# Fitting an antibody to a DUF7832 protein from Bremerella

The surface covered by this antibody Fv is a patch of helices and loops on a DUF7832 domain-containing protein from Bremerella, where acidic side chains mix with aromatic and aliphatic ones. Every structure and effect described here is computed, not measured.

Target: MKYDDASWHYGSDNFPKDLPDAAGGTHIGMYVAWAVLSGLASSQFQEDWAELVEKLNARAIAPGEFFMAACDGKFTDEELGETGQEFTEDYFDMEGGEYIEDYEELFTEDVDSIYEIEDSWANYDQLKPVLDQRLADWKEHAE

Starting antibody: VH: EVQLQQSGPELVKPGASVKISCKASGYFFPRRRRNWMKQSPEKSLEWIGEIKTRTGTPTDNQKFKAKATLTVDKSSSTAYMQLKSLTSEDSAVYYCARNRARYWGQGTSVTVSS VL: DIVLTQSPASLAVSLGQRATISCRASESRKIILIYGEQWYQQKPGQPPKVLIYAQSQLVSGVPARFSGSGSGTDFSLNIHPVEEDDIAMYFCQQKYSKKVTFGGGTKLEIK

Folding the sequences together gives this model.
Amino acid sequence: MKYDDASWHYGSDNFPKDLPDAAGGTHIGMYVAWAVLSGLASSQFQEDWAELVEKLNARAIAPGEFFMAACDGKFTDEELGETGQEFTEDYFDMEGGEYIEDYEELFTEDVDSIYEIEDSWANYDQLKPVLDQRLADWKEHAE
Amino acid sequence: EVQLQQSGPELVKPGASVKISCKASGYFFPRRRRNWMKQSPEKSLEWIGEIKTRTGTPTDNQKFKAKATLTVDKSSSTAYMQLKSLTSEDSAVYYCARNRARYWGQGTSVTVSS
Amino acid sequence: DIVLTQSPASLAVSLGQRATISCRASESRKIILIYGEQWYQQKPGQPPKVLIYAQSQLVSGVPARFSGSGSGTDFSLNIHPVEEDDIAMYFCQQKYSKKVTFGGGTKLEIK
Repeated sequence: MKYDDASWHYGSDNFPKDLPDAAGGTHIGMYVAWAVLSGLASSQFQEDWAELVEKLNARAIAPGEFFMAACDGKFTDEELGETGQEFTEDYFDMEGGEYIEDYEELFTEDVDSIYEIEDSWANYDQLKPVLDQRLADWKEHAE
Repeated sequence: EVQLQQSGPELVKPGASVKISCKASGYFFPRRRRNWMKQSPEKSLEWIGEIKTRTGTPTDNQKFKAKATLTVDKSSSTAYMQLKSLTSEDSAVYYCARNRARYWGQGTSVTVSS
Repeated sequence: DIVLTQSPASLAVSLGQRATISCRASESRKIILIYGEQWYQQKPGQPPKVLIYAQSQLVSGVPARFSGSGSGTDFSLNIHPVEEDDIAMYFCQQKYSKKVTFGGGTKLEIK
């Protein structure tokens, strides 16, 4: 299952022409980085990308940069373990999931385009508490 | 899949109130925002507001602030919209929806007759 | 507040031809969002359903004869070739500053 693709964003007419293609993957990379750092990545993904995962843990690579490098801009169920897949199917559905709404609500005040949000650990740290709360609520209800 | 089941048609007098329900079923839980829309007989759609099902926090369209009150009962997976001080201008089909209005309830017809 | 102006209000098209529906936002300096603009189809007696999200992305199961395009304030929905099953009302929609706005609607009929 494919959840999102950076090319769906930078290939669209609505994408700002003065931004690099990688800007289409920032919101995806923030989520993927969070999933990896929260223990939701599959064993196979962690094994295949161990060097990049180490850099991510050390904050030596930005979240979007990590996603583009490890996943080639494509976010699929292969990156996630079973719990991560179940949560992501509920929360990160491109056709109507709550993740995109949360991301946009958090970041829209200071930009002309949501794609302008910097791929940075400062922005990740603003998003992380929101994602942590969503996962906690999901787990509590699922039990 | 997950369904949104709305309460049935209402025939009411001017000045009365109605409370429309929107119940989620299936494996879906109150992790999703609920949007409410009005569709008048001229077929135009208007957004009334949304409610965050986790906190019960609404974001209201100012046009409907005095008319509509949005609430949630998490234990029954049901969102509610109360319309008050009804006039003939409130006669419409009202919809609830989730996931950026991708999934809609079947609609509730409200007819205000004098 | 943003106003979405759809045109035309009513459109009659021969089978197999192209139908084009336009949507214009009243302001050009809105924040570009990931979901952006959506297009809905509503058949008589049914709730609306999403055809297109994010200006040009088809919802799963929507036929490829539907397409969306546009940016800034000007957006369009194209149906080519038009089939009998396409008789419906069509709406554009945007979300700005937590507000949701719909266009006035376009009724598509077959000549």

Numbering is sequential along each chain.

## 1. Heavy-chain R102A

Suppose heavy-chain R102A were present: would the antibody bind more poorly? No, it is predicted to be about as good, and the starting design remains the current lead. Alanine removes a CDR-H3 salt bridge to target E95, which suggests that this charge pair is dispensable.

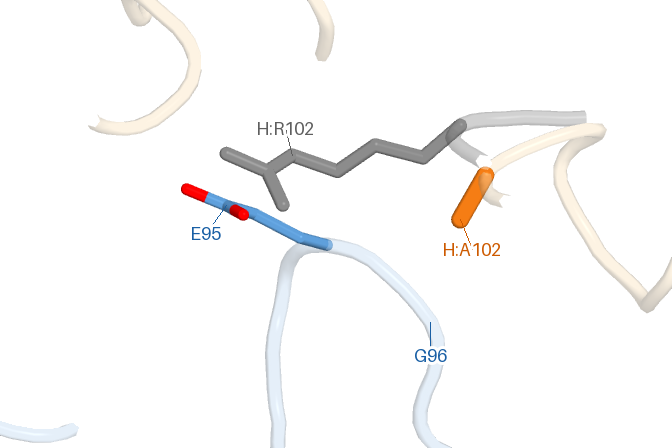
Heavy-chain R102A beside target E95 and G96, with the old side chain gray, the new one orange and target residues blue. The close-ups each come from a single predicted structure, whose polar contacts are dashed; the text goes by what most predictions agree on, which may be fewer bonds.

## 2. Light-chain Y53F and L58F

Do light-chain Y53F and L58F make a better, worse or equivalent binder? Equivalent, by prediction, so neither is kept. Framework position 53 loses contact with target M94 and E95, while the new CDR-L2 phenylalanine at 58 settles against M94, perhaps compensating.

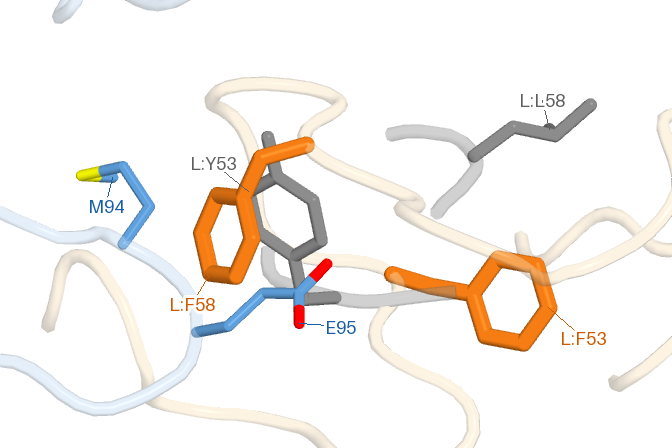
Light-chain Y53F and L58F with target M94 and E95.

## 3. Heavy-chain P30T and N99S

Do heavy-chain P30T and N99S favour or disfavour binding? They favour predicted binding, and this design becomes the current lead. In CDR-H3, serine hydrogen-bonds to target E98, whereas asparagine bonded to the backbone of target G96. CDR-H1 position 30 only grazes target H141 either way. Heavy-chain R32 also gains a salt bridge to target D93, but neither mutation can be credited alone.

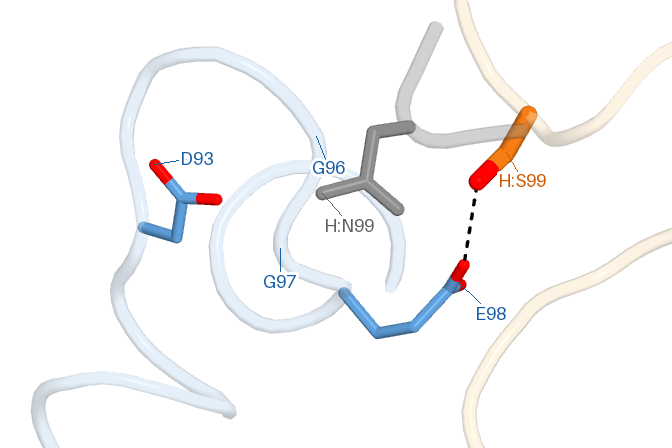
Heavy-chain N99S with target D93, G96, G97 and E98.

## 4. Light-chain I32L

Were the antibody to carry light-chain I32L, how would it fare against the current lead? Worse, the prediction says, so isoleucine stays. Leucine rests against target I114 but loses the CDR-L1 backbone hydrogen bonds to target D112 and I114. Isoleucine's shape may hold the loop in position for that pairing.

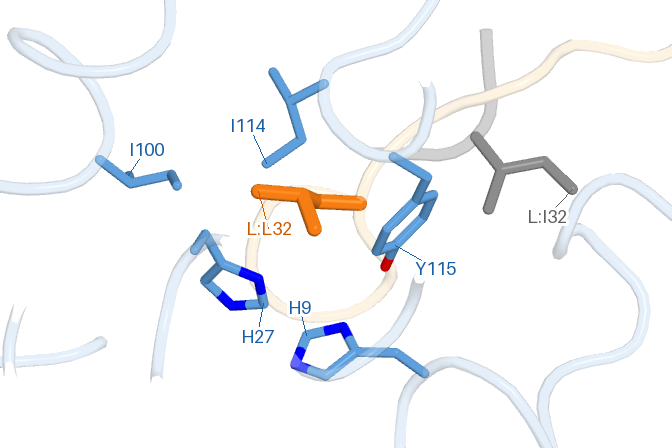
Light-chain I32L, with the old binder laid onto the new pose, near target H9, H27, I114 and Y115.

## 5. Heavy-chain R32Y

Does heavy-chain R32Y impair binding? No, modelled binding improves, and the mutation is carried forward. This CDR-H1 tyrosine keeps a hydrogen bond to the backbone of target D90 but gives up arginine's salt bridges to target D90 and D93 and its contacts with G96. Heavy-chain R100 gains packing against target E101, though the contacts do not clearly explain the improvement.

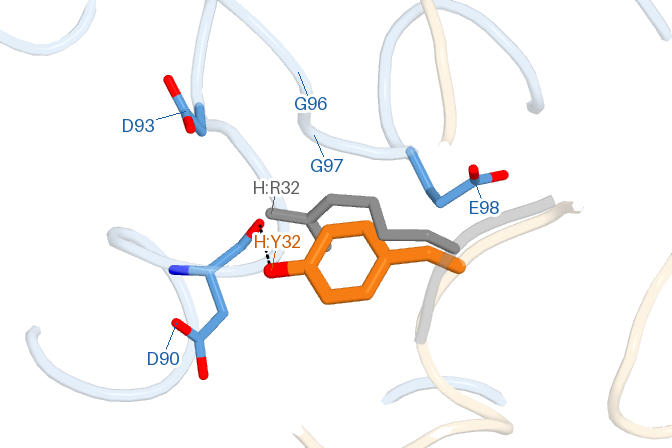
Heavy-chain R32Y with target D90, D93, G96 and E98.

## 6. Heavy-chain S99Q and light-chain I31L

Does the variant with heavy-chain S99Q and light-chain I31L lose affinity? Yes, predicted affinity falls sharply, and both are dropped. The longer glutamine hydrogen-bonds to target E101 instead of E98. Light-chain position 31 stays peripheral, but its neighbour I32 loses a backbone bond to target D112. Either mutation could be responsible.

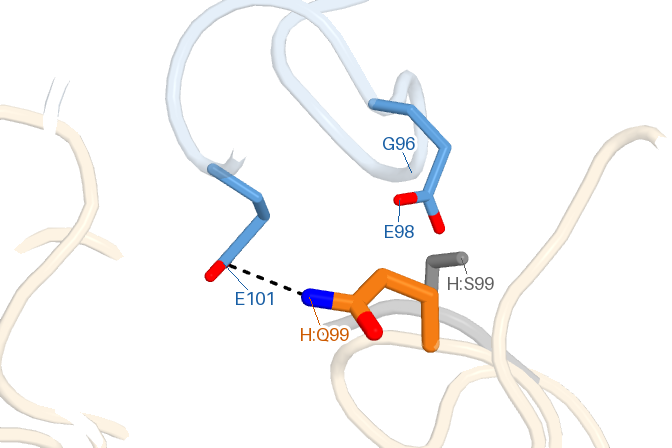
Heavy-chain S99Q with target G96, E98 and E101.

## 7. Heavy-chain R31L

Suppose heavy-chain R31L were present: would the antibody be a poorer binder? No, it is predicted to be better, and it becomes the current lead. This CDR-H1 position gives up a salt bridge to target D90 and now lies against D137 as well as W138. A nonpolar side chain plausibly suits the tryptophan's surroundings better than a charged one.

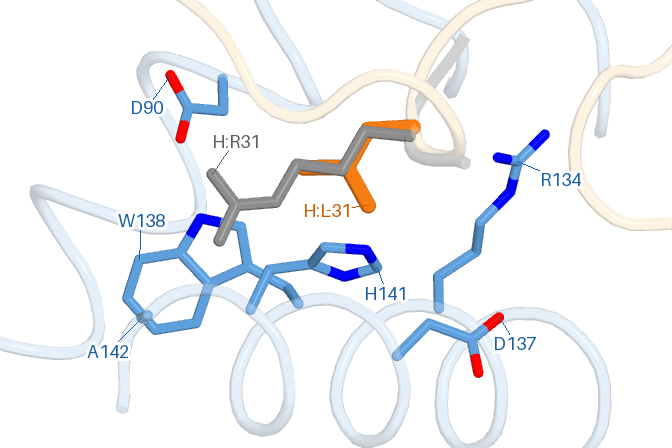
Heavy-chain R31L with target D90, D137 and W138.

## 8. Heavy-chain R33Y and light-chain L33Y

Is a design with heavy-chain R33Y and light-chain L33Y better, worse or equivalent? Far worse in the prediction, so it is set aside. The heavy-chain tyrosine exchanges salt bridges to target E98 and E105 for hydrogen bonds to D102 and R134. The light-chain tyrosine keeps leucine's contacts and adds target T108. Lost charge pairing is the likelier cause, though it is not isolated.

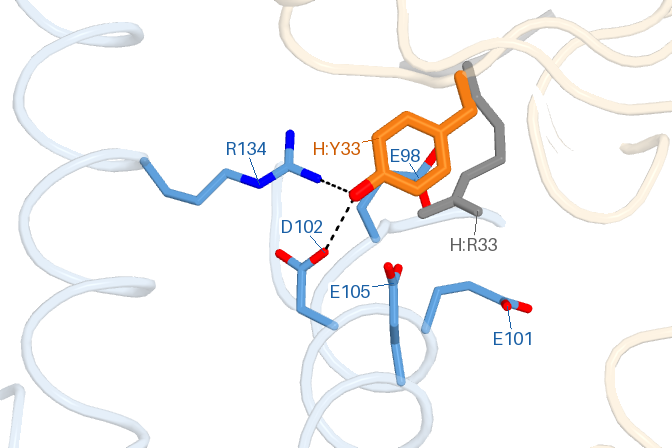
Heavy-chain R33Y with target E98, D102, E105 and R134.

## 9. Light-chain I32L and Y35F

Do light-chain I32L and Y35F favour or disfavour binding? They disfavour modelled binding and are not kept. Position 32 again loses its backbone pairing, while position 35 leaves target M94, I100 and E104 for S12, suggesting that CDR-L1 shifts. Since I32L was unfavourable alone, the cost of removing the tyrosine hydroxyl is unclear.

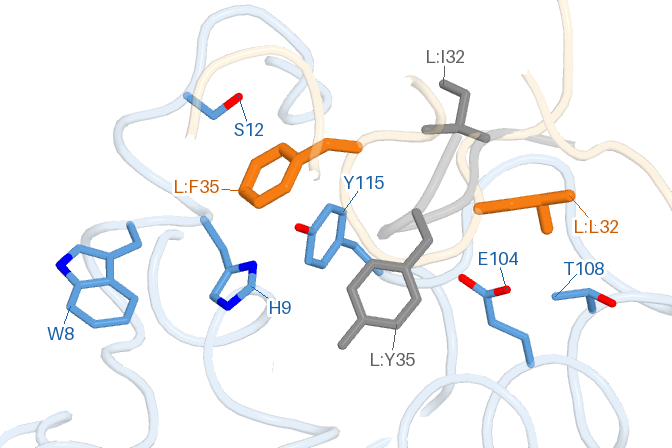
Light-chain Y35F and I32L, with the old binder laid onto the new pose, near target S12, E104 and T108.

## 10. Light-chain V59L

How would an antibody carrying light-chain V59L fare against the current lead? It is expected to be on par, and valine stays. The longer leucine in CDR-L2 makes fuller contact with target E95, but nonpolar bulk against a glutamate apparently adds little.

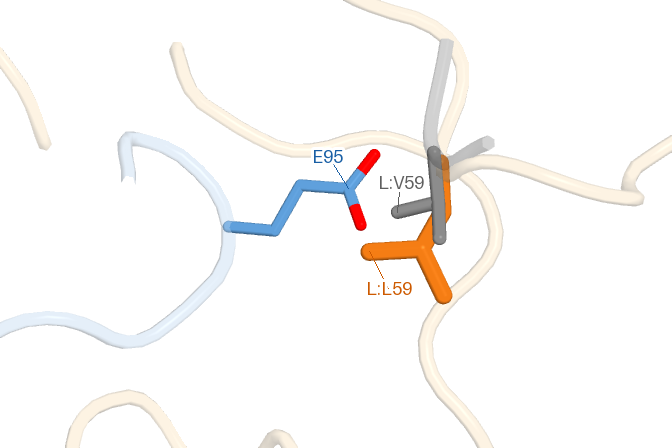
Light-chain V59L with target E95.

## 11. Light-chain I34T

Does light-chain I34T impair binding? Yes, predicted binding is severely impaired, so isoleucine stays. This CDR-L1 residue nestles among target H27, I100, I114 and Y115, with its backbone bonded to E104. Threonine engages only Y115. Despite a new hydrogen bond there, it seems too small and polar for this largely hydrophobic pocket.

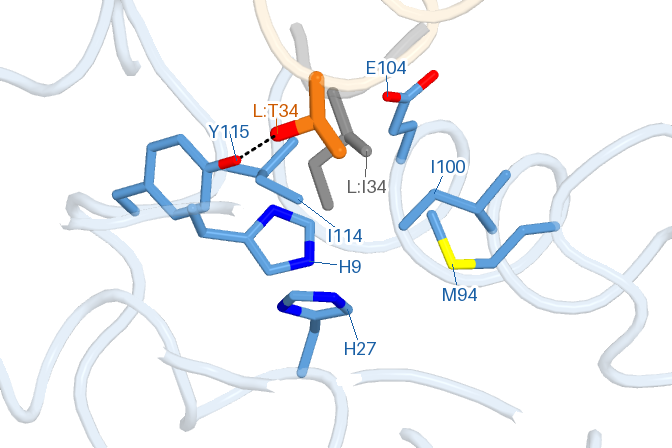
Light-chain I34T with target H27, I100, E104, I114 and Y115.

## 12. Heavy-chain S99L

Does the heavy-chain S99L variant lose affinity? Yes, the computed loss is large, and serine stays. Leucine's side chain cannot hydrogen-bond to target E98 and finds no lasting contact, while heavy-chain R102 loses its salt bridge to target E95. That bridge looked dispensable earlier, so the missing hydroxyl or a crowded CDR-H3 seems the likelier cause.

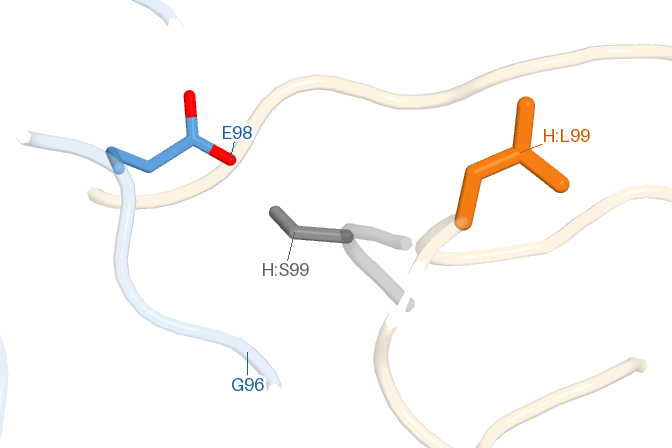
Heavy-chain S99L with target G96 and E98.

## 13. Light-chain I32V and I34Q

Suppose light-chain I32V and I34Q were present: would binding be poorer? Yes, it is predicted to be poorer, and neither is kept. Both positions disengage, giving up the backbone pairing with target D112 and I114 and the pocket around target I100. Polar glutamine probably suits that pocket badly, but valine may contribute too.

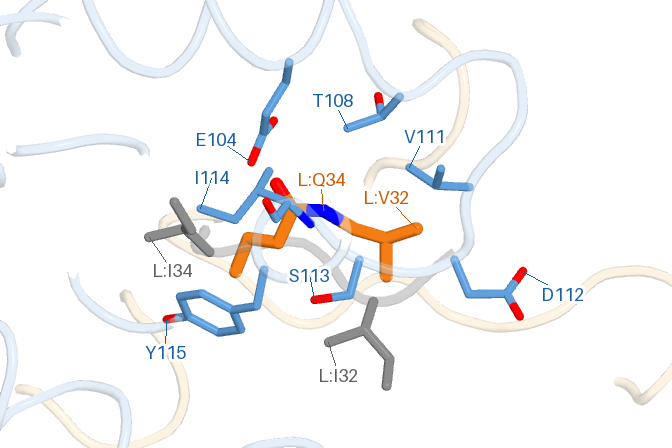
Light-chain I34Q and I32V with target E104, D112, I114 and Y115.

## 14. Light-chain L33P and K95R

Do light-chain L33P and K95R give a better, worse or equivalent binder? A far worse one by prediction, so both are dropped. In CDR-L3, arginine preserves lysine's salt bridge to target E101. Proline loses the backbone bond to target N14 and most contact with E104. Its rigid ring and missing amide hydrogen may disturb CDR-L1, although it is not tested alone.

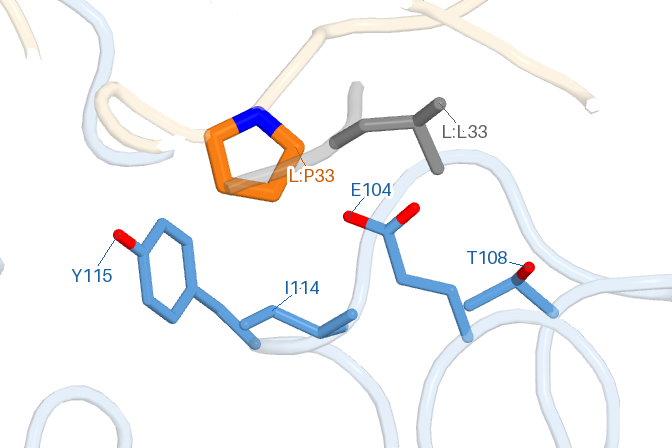
Light-chain L33P with target E104, T108, I114 and Y115.

## 15. Heavy-chain Y32G

Does heavy-chain Y32G favour or disfavour binding? It strongly disfavours modelled binding, and tyrosine stays. The hydrogen bond to target D90 disappears, and neighbouring heavy-chain R33 loses its backbone bond and packing with target E98. Arginine and tyrosine both reach D90, whereas glycine has no side chain and may loosen the loop.

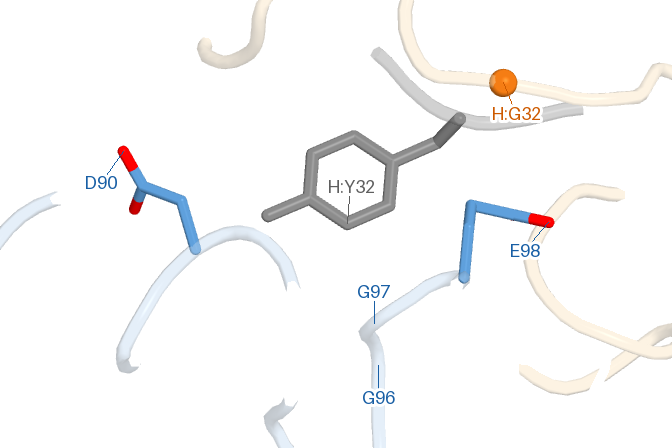
Heavy-chain Y32G with target D90, G96, G97 and E98.

## 16. Heavy-chain F28W and R33D

Were the antibody to carry heavy-chain F28W and R33D, how would it fare? It is predicted to fall far below the current lead, so neither is kept. Tryptophan retains phenylalanine's contacts with target H141 and A142. Aspartate forfeits the salt bridges to target E98 and E105 and places negative charge beside E98. Charge reversal is the probable culprit, though the mutations are not separated.

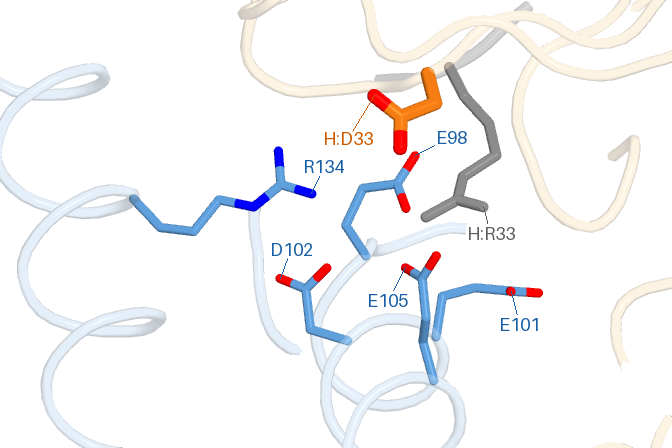
Heavy-chain R33D with target E98, E101, D102 and E105.

## 17. Heavy-chain S99D and light-chain K95S

Do heavy-chain S99D and light-chain K95S impair binding? Yes, computed binding suffers greatly, and both are dropped. Aspartate replaces the hydrogen bond to target E98 with a close like charge, while the light-chain serine loses lysine's salt bridge to target E101. Both plausibly weaken the match to this acidic helix.

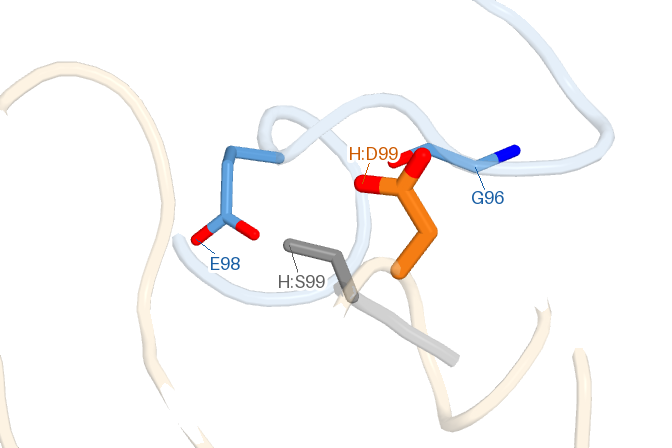
Heavy-chain S99D with target G96 and E98.

## Which design comes out best?

The design carrying heavy-chain P30T, R31L, R32Y and N99S does, with predicted binding far better than at the start. Its modelled interface is confident, though real binding is untested.

Final antibody: VH: EVQLQQSGPELVKPGASVKISCKASGYFFTLYRRNWMKQSPEKSLEWIGEIKTRTGTPTDNQKFKAKATLTVDKSSSTAYMQLKSLTSEDSAVYYCARSRARYWGQGTSVTVSS VL: DIVLTQSPASLAVSLGQRATISCRASESRKIILIYGEQWYQQKPGQPPKVLIYAQSQLVSGVPARFSGSGSGTDFSLNIHPVEEDDIAMYFCQQKYSKKVTFGGGTKLEIK

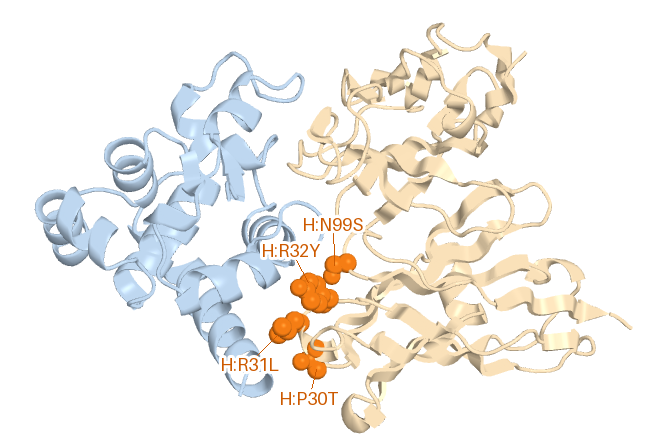
The whole final complex, with the target pale blue, the binder pale orange and side chains that differ from the start as orange spheres.

## What does this target want from a binder?

The predictions favour positive charge facing target E98, E101 and E105, supplied by heavy-chain R33, K52 and R100 and light-chain K95, although none of these is tested alone. Charge is not needed everywhere: heavy-chain position 31 does better with leucine against target W138, and position 32 with tyrosine reaching the backbone of target D90. Heavy-chain position 99 appears to want a small, neutral hydrogen-bond donor for target E98.

In CDR-L1, the predictions favour light-chain I34 in the hydrophobic pocket and I32 pairing its backbone with target D112 and I114. They argue against polar residues in that pocket, reshaping that loop, glycine at heavy-chain 32, bulk at heavy-chain 99, and acidic side chains beside target E98.